User: What surface does this minibinder cover on the target, Nuclear protein SET?

Target: MLVVRDTDSKGRGVFAQKDFAKGEVIEKACVIVIPKKQVKLIVQTVLFNYYFNWHGESGAIALGLTSLFNHSYHPNALYVKNFAKRVIEVIAYQDIDAGEEITVNYNGRVDDVSPVWFDVV

Starting binder: MKTEKKVGTVTLTGEYDPENRNIVFNATDEEGDVVLIAFVFKSGTAVIKVLDASDSLLPKLIKAIKENSKIIYGDKFAEDKFKVNEMNGR

Structure prediction before any mutation:
């Protein structure tokens, strides 16, 4: 149970509508795989901000809400790519209460401090 | 403001994005394909996505990105803290 809402400073965000326990799967999103040669096309569009790196320098567009989670360097969730099944799972990294915003680290690992391409509020 | 510079056969364009408070650079080859995108902050932090730029071209593009960032930001650019980070991506 997820809801998309406006935030004060980050545009839209995804919020929990129920409690999630640490380790619980929040969302399992099927992906559309973008072939390597076509990635050059989507990076010239708004999809640059939403696509995921995929196998073999290809890209992926996640269906559902998985692309809409905001970035945090102190996330309460993480995402795991399953290349064989062509899905991305968003998993609670800690307990999340109903009403909390769910965030992930866009670098993939929860503790990665590498800069992202936009100004982090 | 905008900058444009030819780097070998590639054209580097840069434009300030007031929404994200960074400069967005695109390096475009003669066929119209983007070979590199960069985001440069006043702090000197640069985040670069390499799509198809050759190893010999990359240092020249990085130099041009730094120079054109100084043109756009002026004295507010922390040029001595310029640091390139390769974009991990989602």
């Amino acid at each position: 149970m997820l809801v998309v809402r406006d935030t004060d400073s980050k545009g839209r965000g995804v919020f929990a509508q129920k409690d999630f326990a640490k380790g619980e799967v929040i969302e399992k999103a099927c992906v559309i795989v973008i072939p390597k040669k076509q990635v050059k096309l989507i990076v010239q569009t708004v999809l640059f901000n939403y696509y995921f790196n995929w196998h073999g320098e290809s890209g992926a567009i996640a269906l559902g809400l998985t692309s809409l989670f905001n970035h945090s360097y102190h996330p309460n969730a993480l995402y795991v790519k399953n290349f064989a099944k062509r899905v991305i799972e968003v998993i609670a990294y800690q307990d999340i209460d109903a009403g909390e915003e769910i965030t992930v680290n866009y670098n993939g690992r929860v503790d990665d401090v590498s800069p992202v391409w936009f100004d982090v509020v | 403001m905008k900058t444009e510079k030819k780097v070998g056969t590639v054209t580097l364009t840069g434009e300030y994005d007031p929404e994200n408070r960074n400069i967005v650079f695109n390096a475009t080859d003669e066929e119209g394909d983007v070979v590199l995108i960069a985001f440069v902050f006043k702090s000197g932090t640069a985040v670069i996505k390499v799509l198809d730029a050759s190893d010999s071209l990359l240092p020249k593009l990085i130099k041009a990105i730094k120079e054109n960032s100084k043109i756009i930001y002026g004295d507010k650019f922390a040029e001595d803290k310029f640091k390139v980070n390769e974009m991990n991506g989602r």

Advisor: It covers a helical patch around target K40, V43 and F48, a strand carrying F52 and N53, and loops including Y106, N107 and the stretch from P115 to D119. Binder strands lie against F48 and that stretch, while the binder's tail reaches N53. All structures and outcomes here are computed predictions, with no assay behind them.

User: The starting design is the incumbent. What happens with V34A, F39L, N88H and G89S?

Advisor: That design scores far below it and cannot be placed reliably on the target. In the incumbent, binder V34 meets target Q44, F39 lies against F48 and W117, and N88 hydrogen bonds to N53, N107 and S114. Any of these losses could matter.

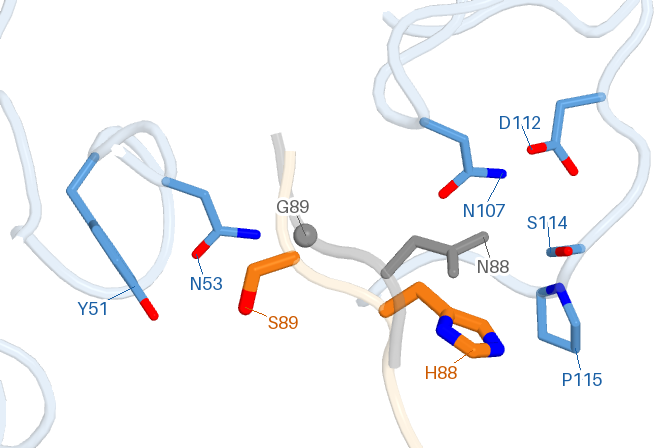
N88H and G89S near target N53, N107 and S114, with old side chains gray, new ones orange and target residues blue. In every panel, a dashed line is a polar contact in that particular model; the text follows the consensus of the predictions, so the two can differ.

User: How about F39N, F41Y, T45S and D52Y?

Advisor: It also lands far below the incumbent, its placement uncertain. Asparagine puts a polar group where binder F39 meets aromatic rings, and tyrosine cannot keep D52's salt bridge to target K40. Binder F41 and T45, which touch target F118 and P115 respectively, change too, so the cause is unresolved.

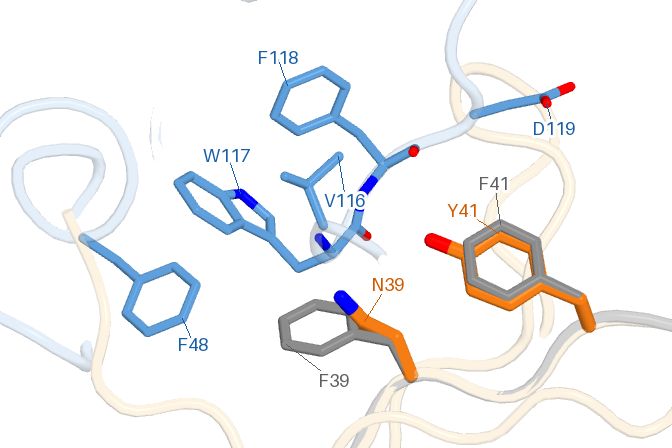
F41Y and F39N, laid onto the incumbent's pose, with target F48, W117 and F118.

User: And L51W with R90N?

Advisor: The pair scores far below the incumbent, with no dependable pose. Binder L51 only grazes target V43, but the terminal R90 reaches F52, S67, Y106 and W117. Asparagine may be too short for that space, though the bulky tryptophan could also interfere.

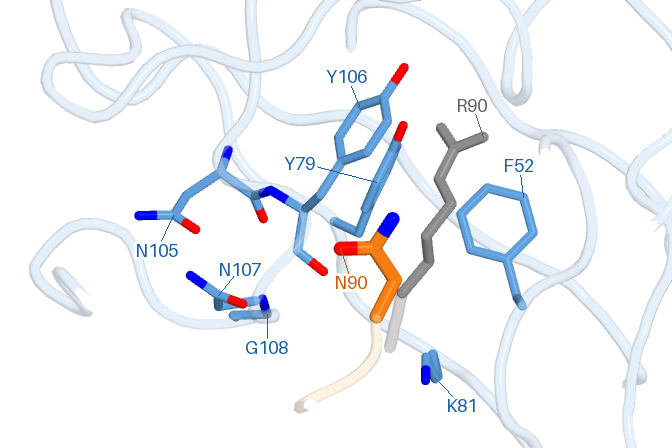
R90N with target F52, K81 and Y106.

User: What do N20A, K49R, D52S and G89Y do?

Advisor: They put the design far below the incumbent and leave its position unclear. Binder N20, K49 and G89 make only marginal contact beforehand. Serine removes D52's charge opposite target K40, and tyrosine may crowd the tail where glycine allows flexibility.

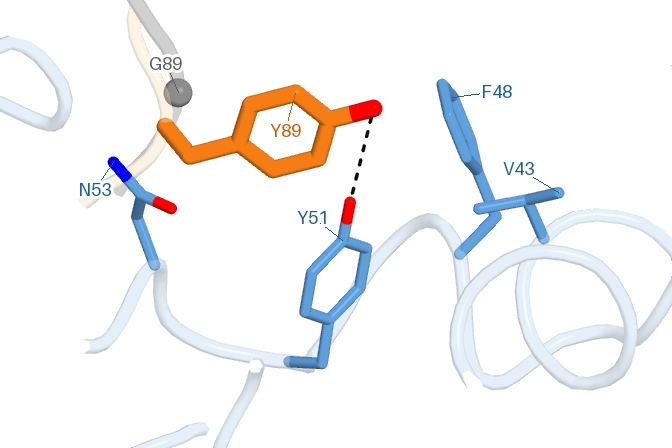
G89Y with target F48, Y51 and N53.

User: What about R21I and D52E?

Advisor: This design scores below the incumbent. Binder R21 and D52 form salt bridges with target D119 and K40, and both disappear. Glutamate keeps the charge yet makes no steady contact, suggesting that reach and geometry matter at 52.

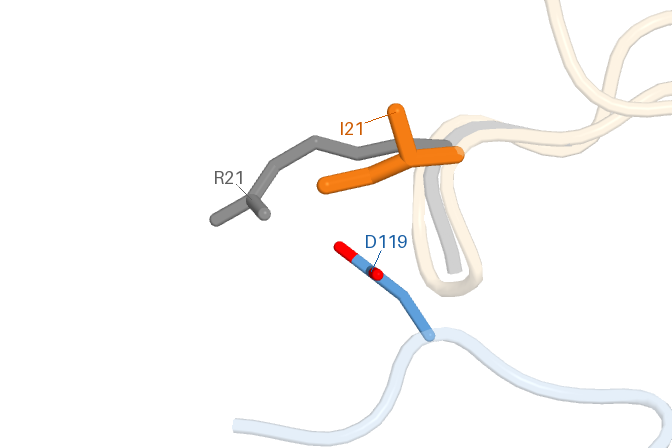
R21I with target D119.

User: How does F39L fare with R90Y?

Advisor: Far below the incumbent, and without a trustworthy pose. Binder position 39 loses its ring against target F48 and W117, while a rigid ring replaces the flexible arginine beside F52 and Y106. Either could be responsible.

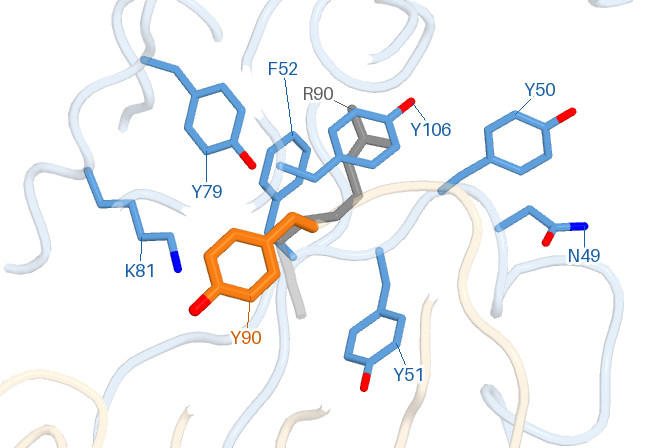
R90Y with target Y50, F52 and Y106.

User: Suppose the substitutions are F39Y, K49G, N85H and G89A.

Advisor: The score falls far below the incumbent's, and no arrangement is reliable. Glycine may weaken the binder strand at 49, histidine alters N85's contact with target P115, and a hydroxyl joins the aromatic contact at 39. Their effects cannot be separated.

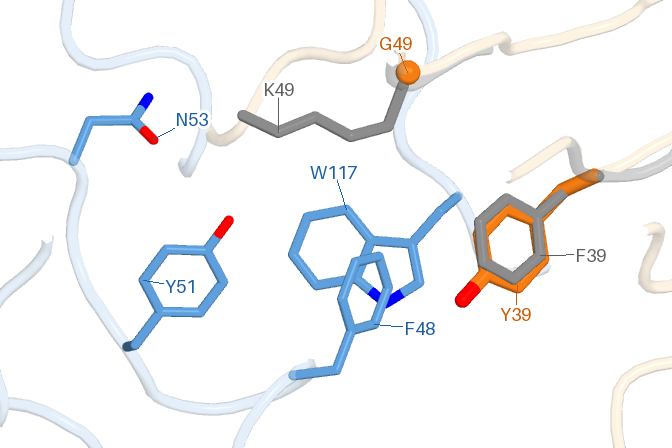
F39Y and K49G, laid onto the incumbent's pose, with target F48, Y51, N53 and W117.

User: And F39M with K49R?

Advisor: That scores below the incumbent. Binder M39 still meets target F48 and W117, and R49 gains hydrogen bonds to Y51 and N53, but binder V47 loses W117. Added hydrogen bonds do not guarantee a better prediction.

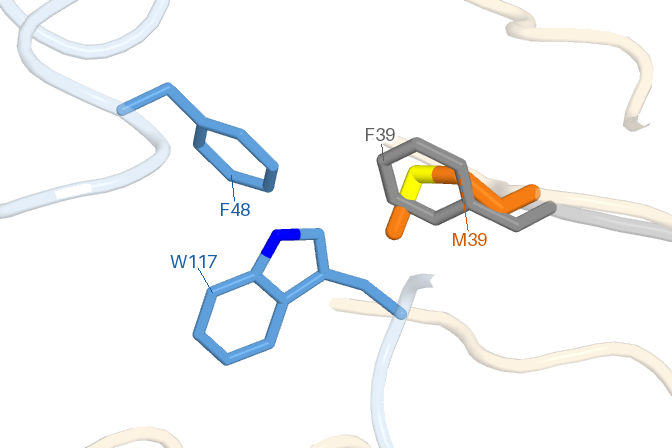
F39M with target F48 and W117.

User: What comes of N22V and R90N?

Advisor: They score far below the incumbent, with the binder's location in doubt. Valine cannot make the side-chain hydrogen bond from binder N22 to the backbone of target W117. R90N has now appeared with different partners and the same result, which casts suspicion on it.

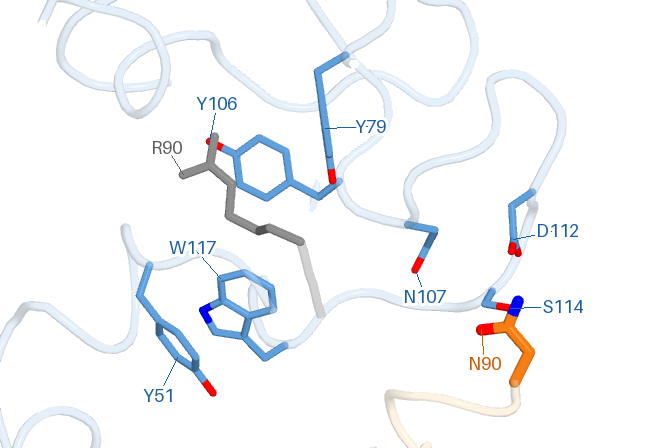
R90N, laid onto the incumbent's pose, with target Y79, Y106 and W117.

User: What about R21K and R90M?

Advisor: This design scores about level with the incumbent, which stays. Binder K21 loses the salt bridge to target D119. M90 gives up S67 and W117 but rests against Y50, F52 and Y106, retains backbone bonds to N53 and K81, and adds one to Y106. A long, flexible side chain therefore seems to matter more here than charge.

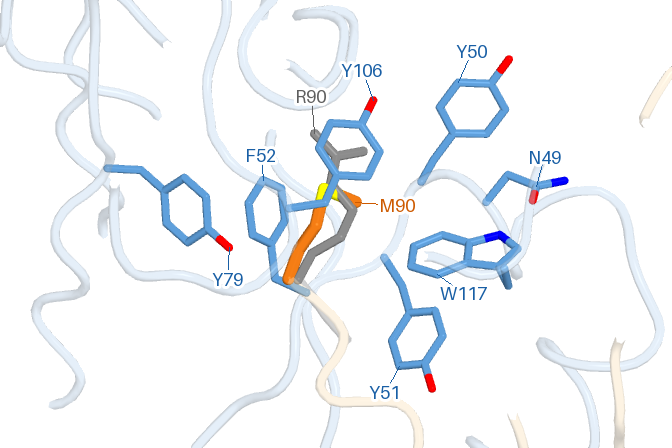
R90M with target Y50, F52 and Y106.

User: How do R21F and F39S compare?

Advisor: They come in below the incumbent. Binder position 21 again loses its salt bridge. S39 hydrogen bonds to the backbone of target W117 but leaves F48, while binder V47 loses W117 and N88 sits less closely against N107. The new bond apparently does not compensate.

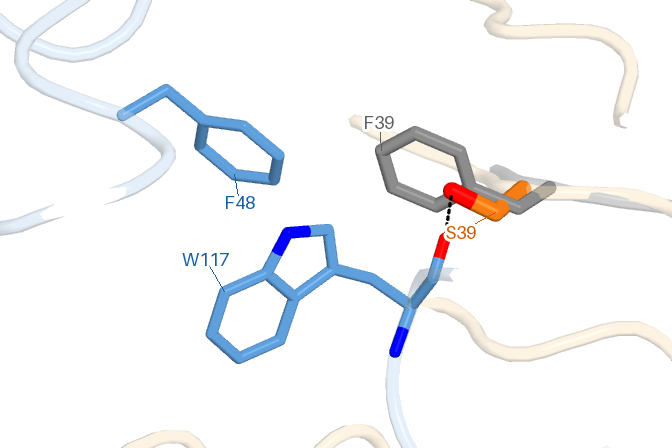
F39S with target F48 and W117.

User: And G8D with N88P?

Advisor: The design scores below the incumbent. Binder position 8 has no steady target contact either way. P88 touches target N107 and V116 but lacks the asparagine's hydrogen bonds, and binder R90 loses a backbone bond to N53. Proline may distort the tail.

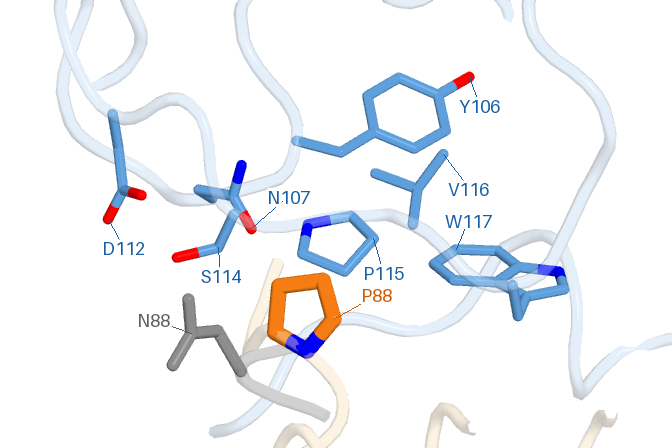
N88P with target N107, S114 and V116.

User: What happens with V34I and N88K?

Advisor: This design scores above the incumbent and replaces it. The larger binder I34 reaches target K40 as well as Q44. K88 keeps the backbone bond to N53 and trades hydrogen bonds to N107 and S114 for a salt bridge with D112. Binder K49 also gains a hydrogen bond to Y51. Either substitution could explain the gain, and both carry forward.

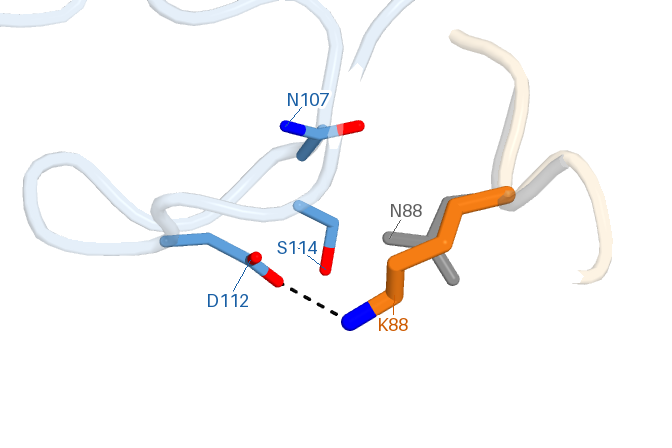
N88K with target N107, D112 and S114.

User: From there, what do N85K and K88P give?

Advisor: A score far below the new incumbent's, with no convincing pose. Proline removes binder K88's charge opposite target D112 and constrains the backbone, while lysine brings a charge to the contact with nonpolar P115. Both are plausible costs.

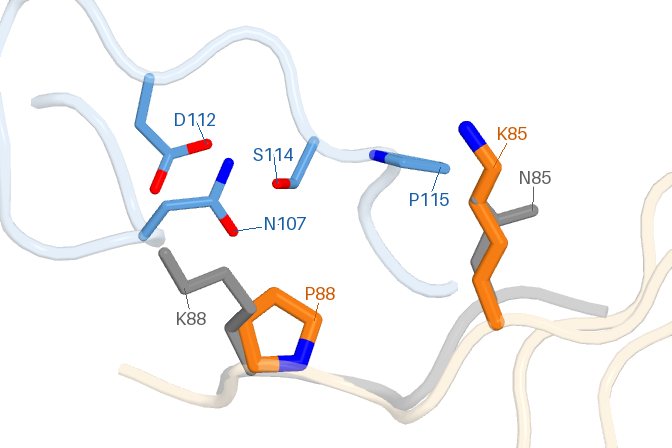
K88P and N85K with target N107, D112, S114 and P115.

User: How about D52P and N85F?

Advisor: Together they score below the incumbent. Binder P52 loses target K40 and only brushes E57, while F85 touches P115 just as asparagine does. The missing salt bridge is the more visible explanation, although it is not isolated.

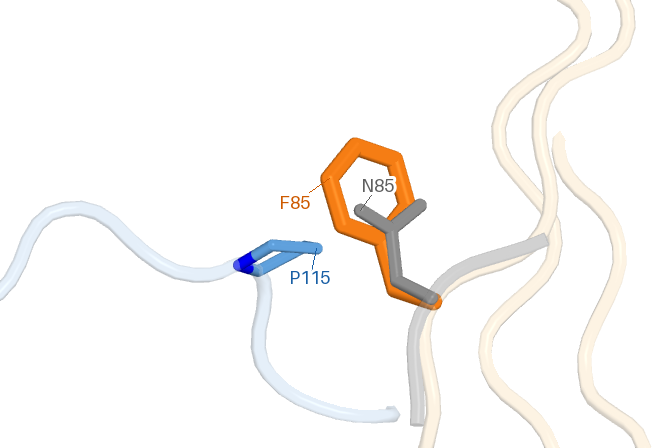
N85F with target P115.

User: And F39L with K88R?

Advisor: That pair scores far below the incumbent. Binder L39 keeps target F48 and W117, and R88 keeps the D112 salt bridge and hydrogen bonds to S114. Binder V47 loses W117, but the contacts do not explain so large a drop.

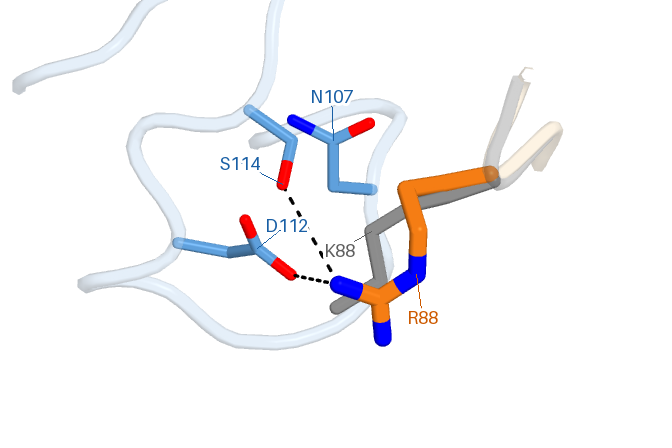
K88R with target N107, D112 and S114.

User: What about I37K and K49M?

Advisor: They score above the incumbent, and both carry forward. Binder K37 keeps target F48 but releases V43. M49 gives up a hydrogen bond to Y51 and settles against V43 and F48, a hydrophobic patch that plausibly suits methionine. Binder V47 loses W117 here too, so that contact appears dispensable.

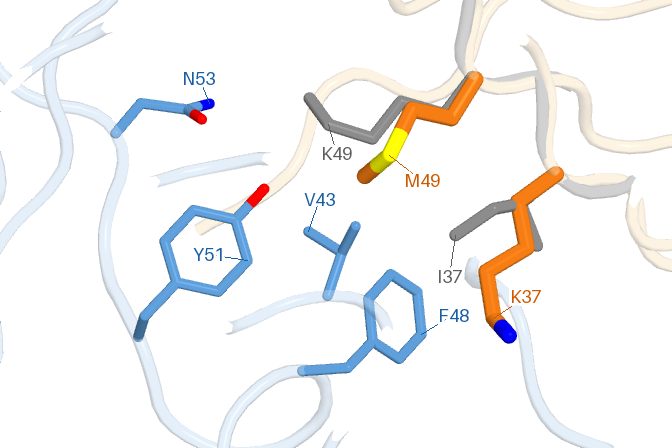
K49M and I37K with target V43, F48 and Y51.

User: How do N20D, I34V, M49Y and M87F fare?

Advisor: The result is below the incumbent. Binder V34 loses target K40, Y49 trades V43 for hydrogen bonds to Y51 and N53, and F87 keeps W117 but loses F48. D20 remains marginal beside the like-charged D119. The salt bridges from binder R21 and K88 vanish too, and these losses may outweigh the few contacts gained elsewhere.

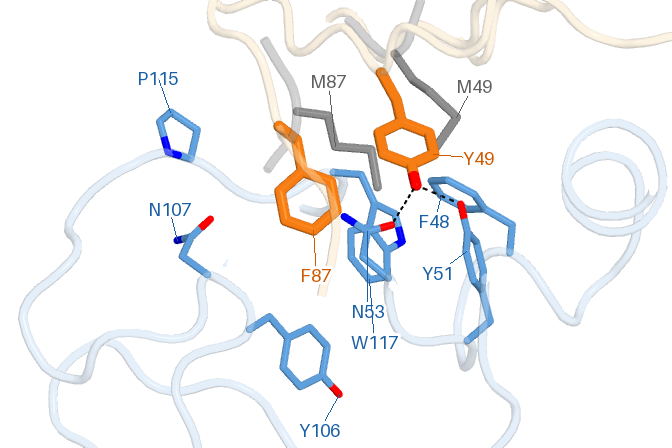
M49Y and M87F with target F48, Y51, N53 and W117.

User: And I23V, F39P, K42P and S56D?

Advisor: This design scores above the incumbent and takes its place. Binder P39 keeps target W117 but leaves F48, and positions 23, 42 and 56 make no steady contact before or after. Binder N20 gains hydrogen bonds to target N49 and the D119 backbone, R21 also bonds to that backbone, and R90 loses its bond to N49. A subtle reshaping of the binder may be responsible, but no single substitution can take credit.

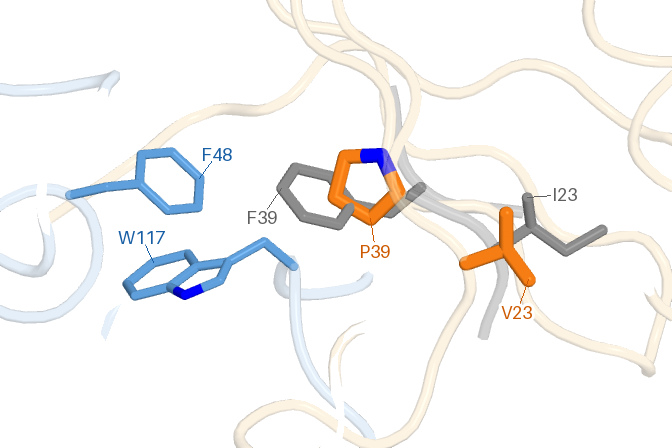
F39P and I23V with target F48 and W117.

User: Which design is best overall?

Advisor: That one, which scores far above the start and has a confidently predicted interface. It carries I23V, V34I, I37K, F39P, K42P, K49M, S56D and N88K.

Final binder: MKTEKKVGTVTLTGEYDPENRNVVFNATDEEGDIVLKAPVFPSGTAVIMVLDASDDLLPKLIKAIKENSKIIYGDKFAEDKFKVNEMKGR

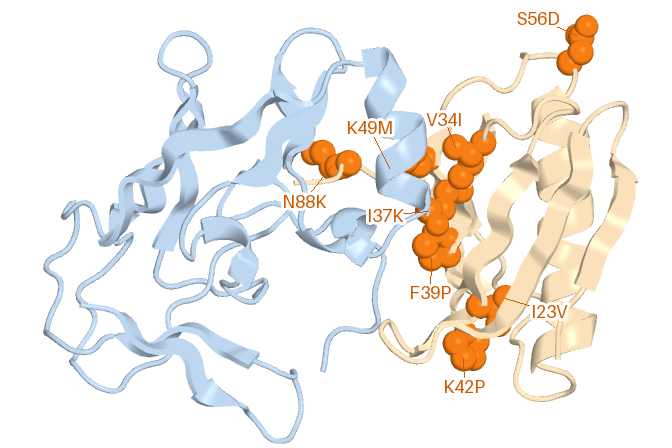
The whole final complex, with the target pale blue, the binder pale orange and side chains that differ from the start as orange spheres.

User: So what does this target want from a binder?

Advisor: The predictions favor nonpolar cover for target V43, F48 and the stretch from P115 to F118, supplied by binder I34, P39, F41, V47, M49 and M87, with help from K37, T45 and N85. Around it they favor matched charges, with binder D52 opposite K40, K88 opposite D112 and R21 opposite D119, plus hydrogen bonds from binder N20 and N22 to the target backbone. The tail should bond to N53 and end in a long, flexible side chain, arginine or perhaps methionine, against F52 and Y106.

They disfavor designs that replace binder D52, N85 or G89, or that carry proline at 88, asparagine or tyrosine at 90, or leucine at 39. Position 39 need not be aromatic, but proline is its only replacement in an improved design. Since substitutions always come in groups, each of these preferences is an inference.